# Fitting an antibody to a bacterial DNA-binding protein

The target is a bacterial DNA-binding protein, or possibly one domain of it. The site spans helices and neighbouring loops, mixing acidic side chains with aromatic and aliphatic ones.

Target sequence: MAECLKKADLILNGQAAREEVSDWACEYVAAHDPEVEDENVWEMLVYLSGFDLKDSPDSYLHTTEELREWMQGYK

Starting antibody Fv: VH: EVQLVESGGGVVQPGGSLRLSCAVSGFTFSSYSMHWVRQAPGKGLDWVSLISSSGGTTYYADSVKGRFTISRDSSKNSLYLQMNSLRTEDTALYYCAKSRREYAPFGLIALDIWGQGTMVTVSS VL: DIQMTQSPSSLSASVGDRVTITCRASQSIAYFLNWYQQKPGKAPKLLIYVVRRLQSGVPSRFSGSGSGTDFTLTISSLQPEDFATYYCQQGSSHSITFGPGTKVDIK

Predicted structure:
Amino acid sequence: MAECLKKADLILNGQAAREEVSDWACEYVAAHDPEVEDENVWEMLVYLSGFDLKDSPDSYLHTTEELREWMQGYK
Amino acid sequence: EVQLVESGGGVVQPGGSLRLSCAVSGFTFSSYSMHWVRQAPGKGLDWVSLISSSGGTTYYADSVKGRFTISRDSSKNSLYLQMNSLRTEDTALYYCAKSRREYAPFGLIALDIWGQGTMVTVSS
Amino acid sequence: DIQMTQSPSSLSASVGDRVTITCRASQSIAYFLNWYQQKPGKAPKLLIYVVRRLQSGVPSRFSGSGSGTDFTLTISSLQPEDFATYYCQQGSSHSITFGPGTKVDIK
Repeated sequence: MAECLKKADLILNGQAAREEVSDWACEYVAAHDPEVEDENVWEMLVYLSGFDLKDSPDSYLHTTEELREWMQGYK
Repeated sequence: EVQLVESGGGVVQPGGSLRLSCAVSGFTFSSYSMHWVRQAPGKGLDWVSLISSSGGTTYYADSVKGRFTISRDSSKNSLYLQMNSLRTEDTALYYCAKSRREYAPFGLIALDIWGQGTMVTVSS
Repeated sequence: DIQMTQSPSSLSASVGDRVTITCRASQSIAYFLNWYQQKPGKAPKLLIYVVRRLQSGVPSRFSGSGSGTDFTLTISSLQPEDFATYYCQQGSSHSITFGPGTKVDIK
């Protein structure tokens, strides 16, 4: 969880692209047998893996406000 | 025991109105988004509307936008759907359902508990 | 809006068969896909959430896989109680979309 929150903060601070954090999260979520037993960690990884989805070429589907609100449940 | 119980269905003529209710118990109602989903006889599931846990955000399927209003009253543990200008294609069994997770963002919404449904028939 | 399709629309199978149902989204929904089971005269029941997580009380013969646009529900050994209609549902946007359903009947 701490690493997930760190990656999310990098997005919110402008220090990492959504695509970078999504690729990182996908390494865990796409694994054949993911070693993530904590339900909350799993759901955060899944959410981050889809955070770079686009509504249009110039617009993301999810907002940084959504991410900020979601993170509050873990801080 | 978590329970969702719909009521308020019936038979109305086209252009009529109905108000559906969903009484909830067994969970912290104010923490979950609530949804209406309908199913016409012999047909698939058709999402109708949602209301956020706080009640501050609502979304509607295009087919009902402007005619239906979702609302919630946490003091009565109740969800509502006001249906106006009803059409024959609105004929369906209407379910209320809750999100599985407290404060779920879009992306993580799954509907884990459903009511039994209340039947709405729009015909002359 | 994101369109969901399912294949096949119906199938017949025998007890003990391996059953595979597919779901396709019109654009990437990452891992934001859920599966529901519905028996005649009953409300839908959440089966699988976020592609492959089993809801509490769901037997281990059910499994899910996929990502992006293509998703699969598998029943490893069909049981008599599994004859039902199965729906996929995307939740990646502000409007929720169900697939059209796949009916699993007794052969």

Binder residues are marked HC (heavy chain) or LC (light chain), and unmarked residues belong to the target. Numbering runs sequentially along each chain, without an antibody scheme. Every structure and binding effect here is a computational prediction, not a measurement.

In the starting model, the third HC loop reaches target E39, E43, Y47 and W70, while the LC loops cover W42, V46, L53 and H62. Each step modifies the running best and is compared with it.

## The acidic helix and the loop around target L53

Step 1. Is complex formation favoured or disfavoured by HC R100S together with LC S92F?

Prediction: Disfavoured, so both are dropped. HC R100 originally forms salt bridges with target E39 and E43, and the LC S92 backbone hydrogen-bonds to H62. The variant cannot be placed reliably. Lost charge pairing or the bulky new ring could be responsible, and this step cannot separate them.

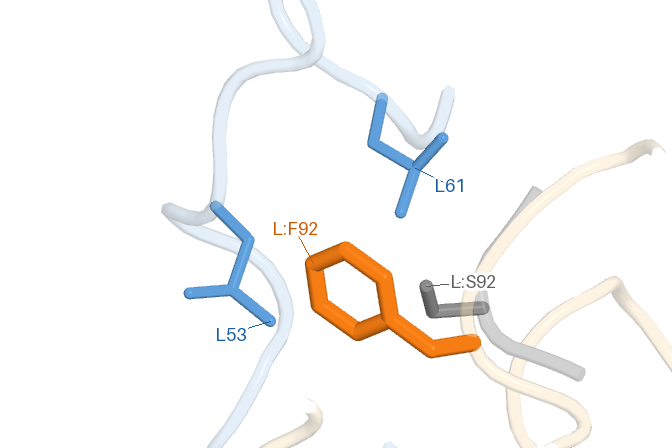
LC S92F near target L53 and L61, with the old side chain gray, the new one orange and target residues blue. Dashes in these pictures mark polar contacts in a single prediction; the text goes by what most predictions agree on, which may be fewer bonds.

Step 2. What does LC S92E do to affinity for the target?

Prediction: Leaves it about the same, and serine stays. The glutamate rests against target L53, L61 and H62 and hydrogen-bonds to H62, where serine offers only a backbone bond. Elsewhere, LC R53 loses its bond to the V36 backbone, so gains and losses may cancel.

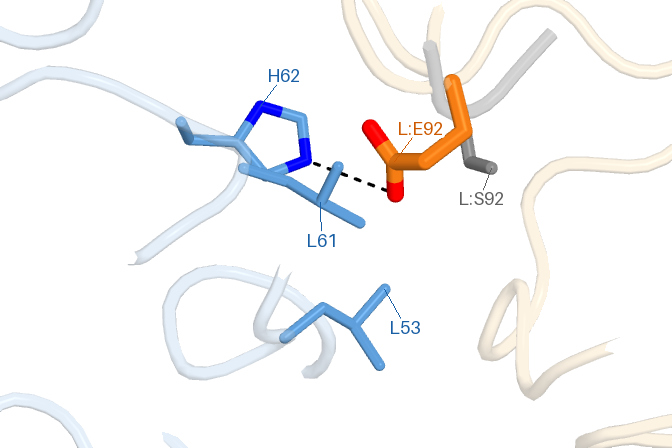
LC S92E beside target L53, L61 and H62.

Step 3. How does LC A30V change affinity?

Prediction: Probably lowers it, so alanine stays. LC A30, in the first LC loop, only grazes target S49, G50 and L53. Valine branches close to the backbone and may fit awkwardly, but there is no dependable model of the complex to confirm that.

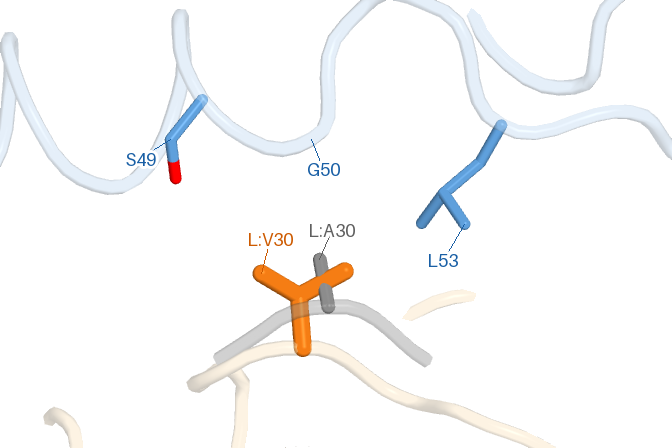
LC A30V beside target S49, G50 and L53.

Step 4. Should LC S92A go into the affinity-maturation round?

Prediction: Yes; it seems to boost binding, and it joins the running best. The backbone bond from this third-loop position to target H62 survives, as it needs no serine hydroxyl. Elsewhere, LC Q27 gains a bond to the K54 backbone, while LC R53 releases V36 and takes over the E39 salt bridge from HC R100. These scattered shifts do not clearly explain the gain.

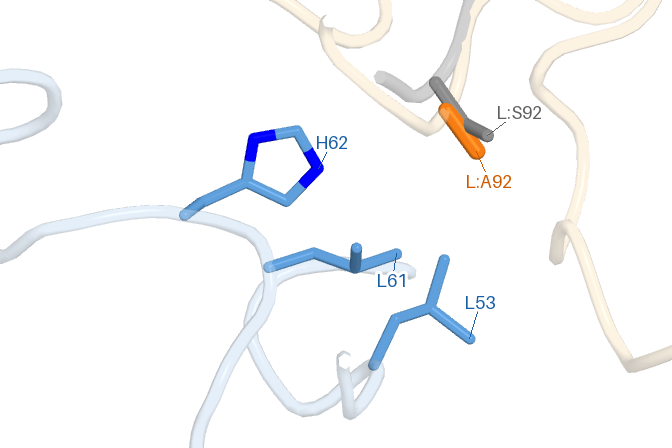
LC S92A beside target L53, L61 and H62.

## The third HC loop

Step 5. Is complex formation favoured or disfavoured by HC R101G?

Prediction: Disfavoured, and the running best stands. HC R101 hydrogen-bonds to target N40 and Y74, lies against E43 and W70, and forms a salt bridge with E43. Glycine, lacking a side chain, holds none of these contacts. HC R100 regains E39, which apparently cannot compensate, and LC Q27 loses its bond to K54.

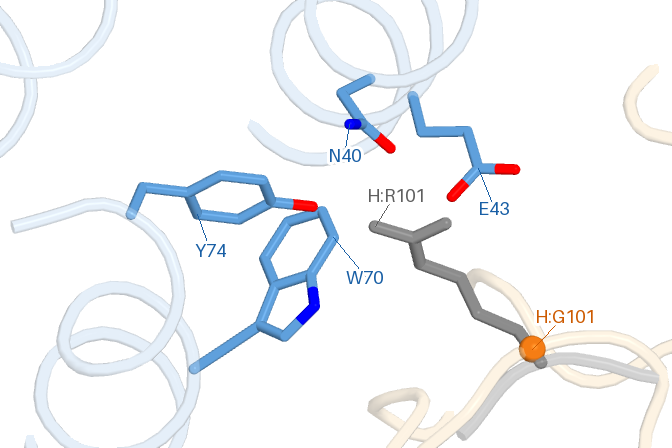
HC R101G with target N40, E43, W70 and Y74.

Step 6. What does HC R101H do to affinity?

Prediction: Reduces it, so arginine stays. No trustworthy bound arrangement emerges. Histidine can hydrogen-bond, but it is shorter and mostly uncharged at neutral pH, so it probably cannot pair with target E43 while also reaching N40 and Y74.

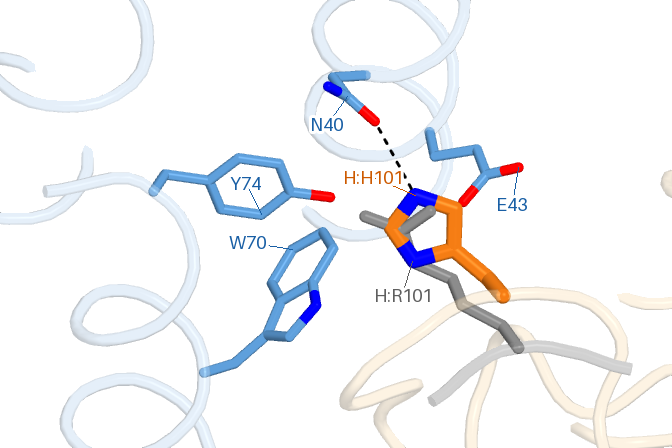
HC R101H with target N40, E43, W70 and Y74.

Step 7. How does HC F106R change affinity?

Prediction: Probably lowers it, and the substitution is dropped. HC F106 only brushes target Y47, H62 and E66, and the variant's placement is uncertain, so contacts explain little. The ring may help shape its own loop. A nearby acid such as E66 is evidently no guarantee that arginine will suit.

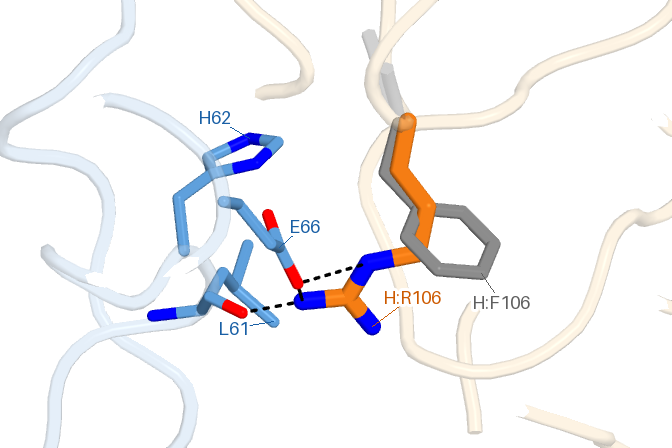
HC F106R near target L61, H62 and E66.

## The first LC loop and its neighbours

Step 8. Should LC F32Y go into the maturation round?

Prediction: Yes; it seems to strengthen binding, and it is carried forward. Tyrosine keeps the ring's contacts with target V46, Y47, G50 and L53, extends to L61 and H62, and hydrogen-bonds to H62 and the Y47 backbone. Its added hydroxyl appears to find polar partners just beyond a hydrophobic patch.

The surroundings shift too. HC P105 meets target E66, HC F106 meets L61, and the E39 salt bridge passes from LC R53 back to HC R100. LC Q27 and LC A92 lose their hydrogen bonds to the target.

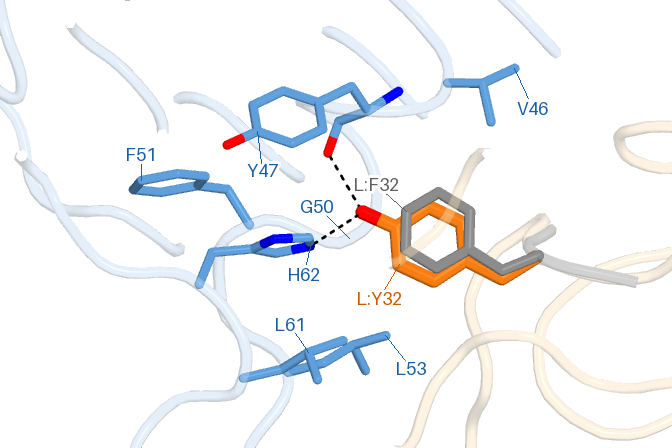
LC F32Y among target V46, Y47, G50, L53, L61 and H62.

Step 9. Is complex formation favoured or disfavoured by HC I109L together with LC A30R?

Prediction: Favoured, and both enter the running best. Where alanine hardly reaches, LC R30 lies along target S49, G50 and L53, hydrogen-bonds to the S49 backbone and forms a salt bridge with D52. LC R52 also gains a bond to the D33 backbone.

Unlike valine, arginine is slim near its backbone and long enough to reach the acid, which may explain their different outcomes. HC position 109 makes no lasting target contact with either side chain. The contacts therefore point to the arginine, but neither substitution is tested alone.

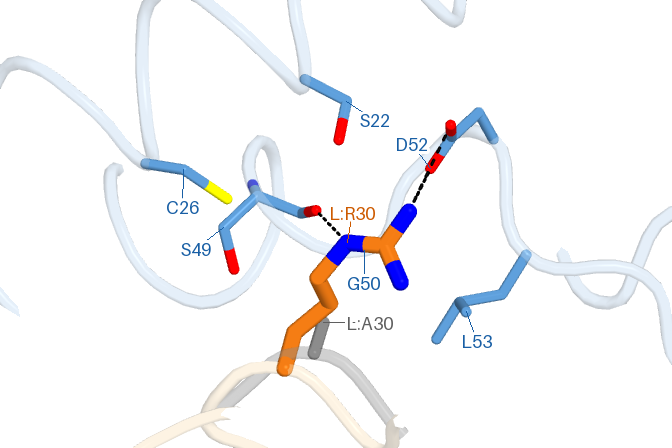
LC A30R with target S49, G50, D52 and L53.

Step 10. What does LC Y32E do to affinity?

Prediction: Reduces it sharply, so tyrosine stays. The model finds no convincing way to seat this variant. Glutamate removes the ring that covers target V46, Y47 and L53, and probably pays a heavy price for burying a negative charge against an already acidic target.

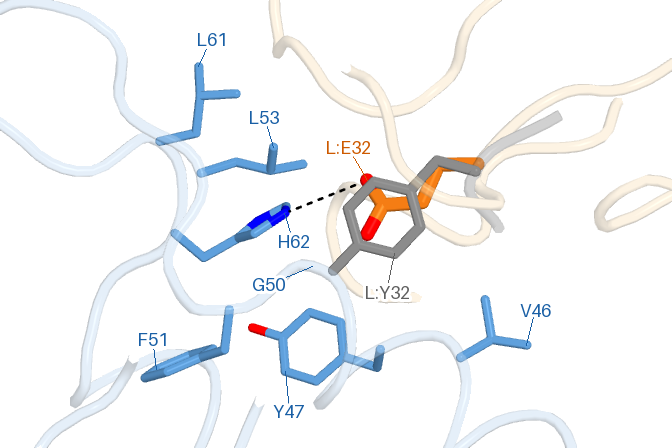
LC Y32E among target V46, Y47, G50, L53, L61 and H62.

Step 11. How do LC R30N and LC R52S together change affinity?

Prediction: They probably lower it greatly, and both arginines stay. LC N30 still hydrogen-bonds to target S49 and touches G50 and L53, but the D52 salt bridge is gone. LC S52 gives up the arginine's salt bridge with D33, its bonds to the D33 and V36 backbones, and its packing against D33 and W42.

LC Y31 also slips away from W42 and S49, and E39 switches from HC R100 to LC R53. Losing the charge pairs with both aspartates is a plausible cause, though each substitution's share is unknown.

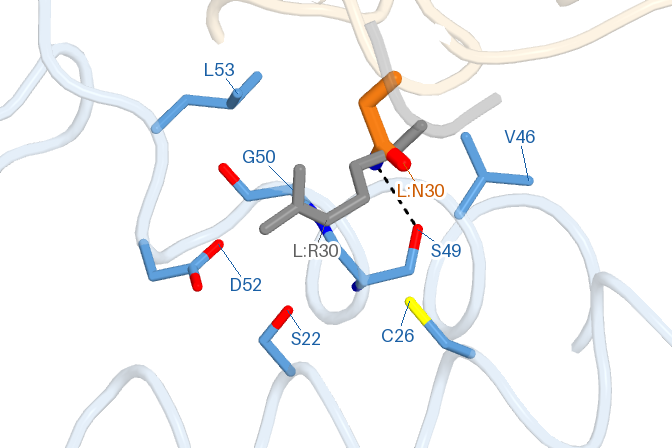
LC R30N with target S49, G50, D52 and L53.

Step 12. Should LC Y32F go into the maturation round?

Prediction: No; it seems to undermine binding badly, and the running best stands. Phenylalanine still covers target V46, Y47, G50 and L53, but loses the hydrogen bonds and the reach to L61 and H62. HC F106, LC R30 and LC Y31 also shed some packing. This reversal isolates the hydroxyl, which may both anchor the ring and steady its neighbours.

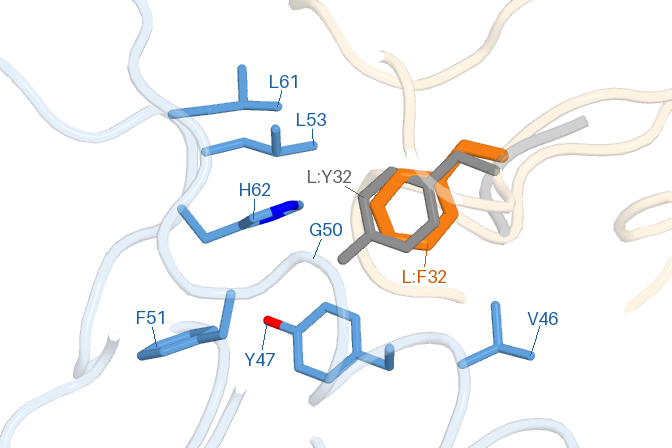
LC Y32F among target V46, Y47, G50, L53, L61 and H62.

## Around target W42 and W70

Step 13. Is complex formation favoured or disfavoured by LC R53W?

Prediction: Neither; formation is roughly unaffected, so arginine stays. LC R53, in the second LC loop, bonds to the target E37 backbone and leans on E39 and W42. Tryptophan trades that bond for added packing against E37 and D38. Elsewhere, HC F106 gains a backbone bond to H62, HC L108 leaves E43, and LC R52 loses its bond to the D33 backbone. The changes appear to balance.

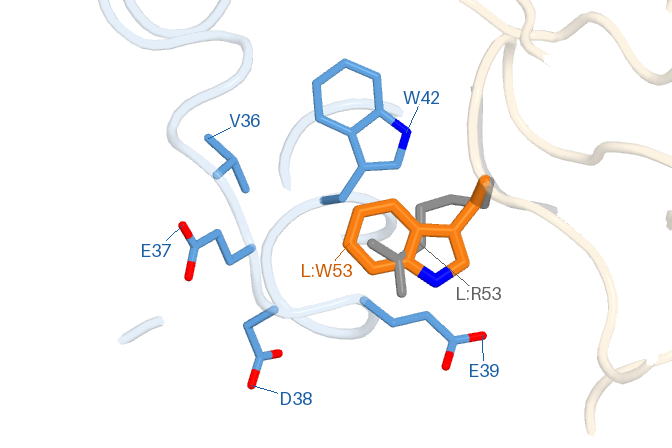
LC R53W beside target E37, D38, E39 and W42.

Step 14. What does LC R53L do to affinity?

Prediction: Leaves it essentially alone, and the running best is unchanged. Leucine keeps the packing against target E39 and W42 without the E37 bond. HC R100 loses its E39 salt bridge, LC Y49 its E39 packing and LC R52 its D33 backbone bond, at little apparent cost. Arginine, tryptophan and leucine all cover E39 and W42, suggesting that charge is dispensable here.

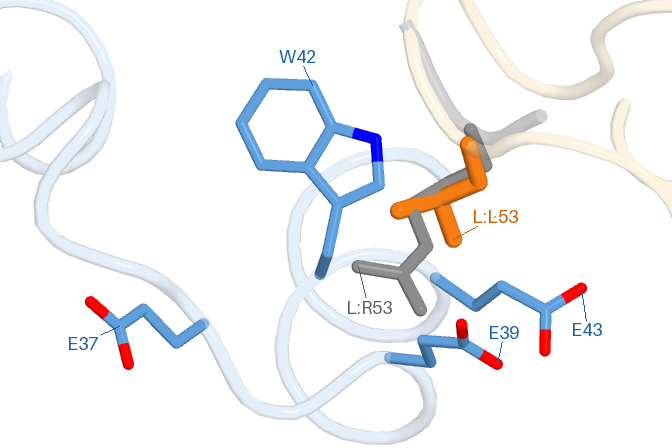
LC R53L beside target E37, E39, W42 and E43.

Step 15. How does HC L108K change affinity?

Prediction: Probably lowers it steeply, so leucine stays. HC L108 sits against target E43 and W70, and the lysine variant yields no reliable complex. Although lysine could in principle pair with E43, this spot probably needs a nonpolar surface against the tryptophan, where shielding a charge from water would be costly.

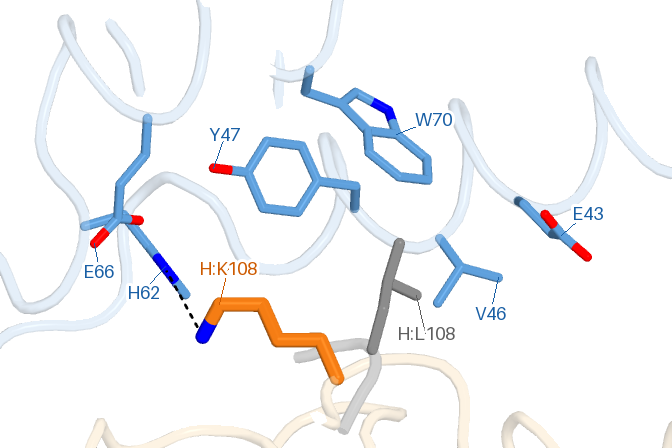
HC L108K near target E43, V46, Y47 and W70.

## What this target wants from a binder

The overall best design comes from step 9 and carries HC I109L, LC A30R, LC F32Y and LC S92A. It is predicted to bind far better than the start, with moderate confidence in the modelled interface.

Final design: VH: EVQLVESGGGVVQPGGSLRLSCAVSGFTFSSYSMHWVRQAPGKGLDWVSLISSSGGTTYYADSVKGRFTISRDSSKNSLYLQMNSLRTEDTALYYCAKSRREYAPFGLLALDIWGQGTMVTVSS VL: DIQMTQSPSSLSASVGDRVTITCRASQSIRYYLNWYQQKPGKAPKLLIYVVRRLQSGVPSRFSGSGSGTDFTLTISSLQPEDFATYYCQQGASHSITFGPGTKVDIK

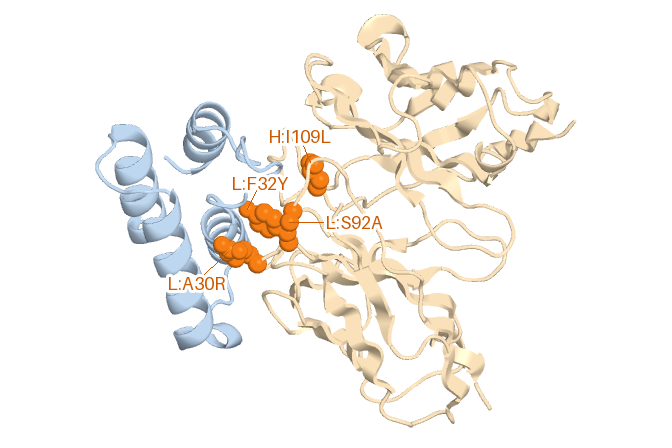
The whole final complex, with the target pale blue, the binder pale orange and side chains that differ from the start as orange spheres.

The predictions favour a hydrophobic centre with well-placed hydrogen bonds. LC position 32 does best with tyrosine, its ring against target V46 and L53 and its hydroxyl within reach of H62 and the Y47 backbone. HC L108 and HC F106 both fare better than their positively charged replacements.

Around that centre, the predictions favour arginines that reach particular acids. The clearest case is HC R101 with target E43. HC R100 with E39 and E43, LC R30 with D52, and LC R52 with D33 fit the pattern, although their evidence comes from paired substitutions. Alanine is the preferred residue among those tried at LC 92, LC 53 accepts several large side chains, and the contribution of HC L109 is unresolved.

The predictions disfavour shortening the arginines that pair with those acids, placing valine at LC 30, removing the hydroxyl of LC Y32, and introducing charge at LC 32, HC 106 or HC 108. Even on this acidic target, a positive charge is expected to help only where it reaches a partner without disrupting hydrophobic packing.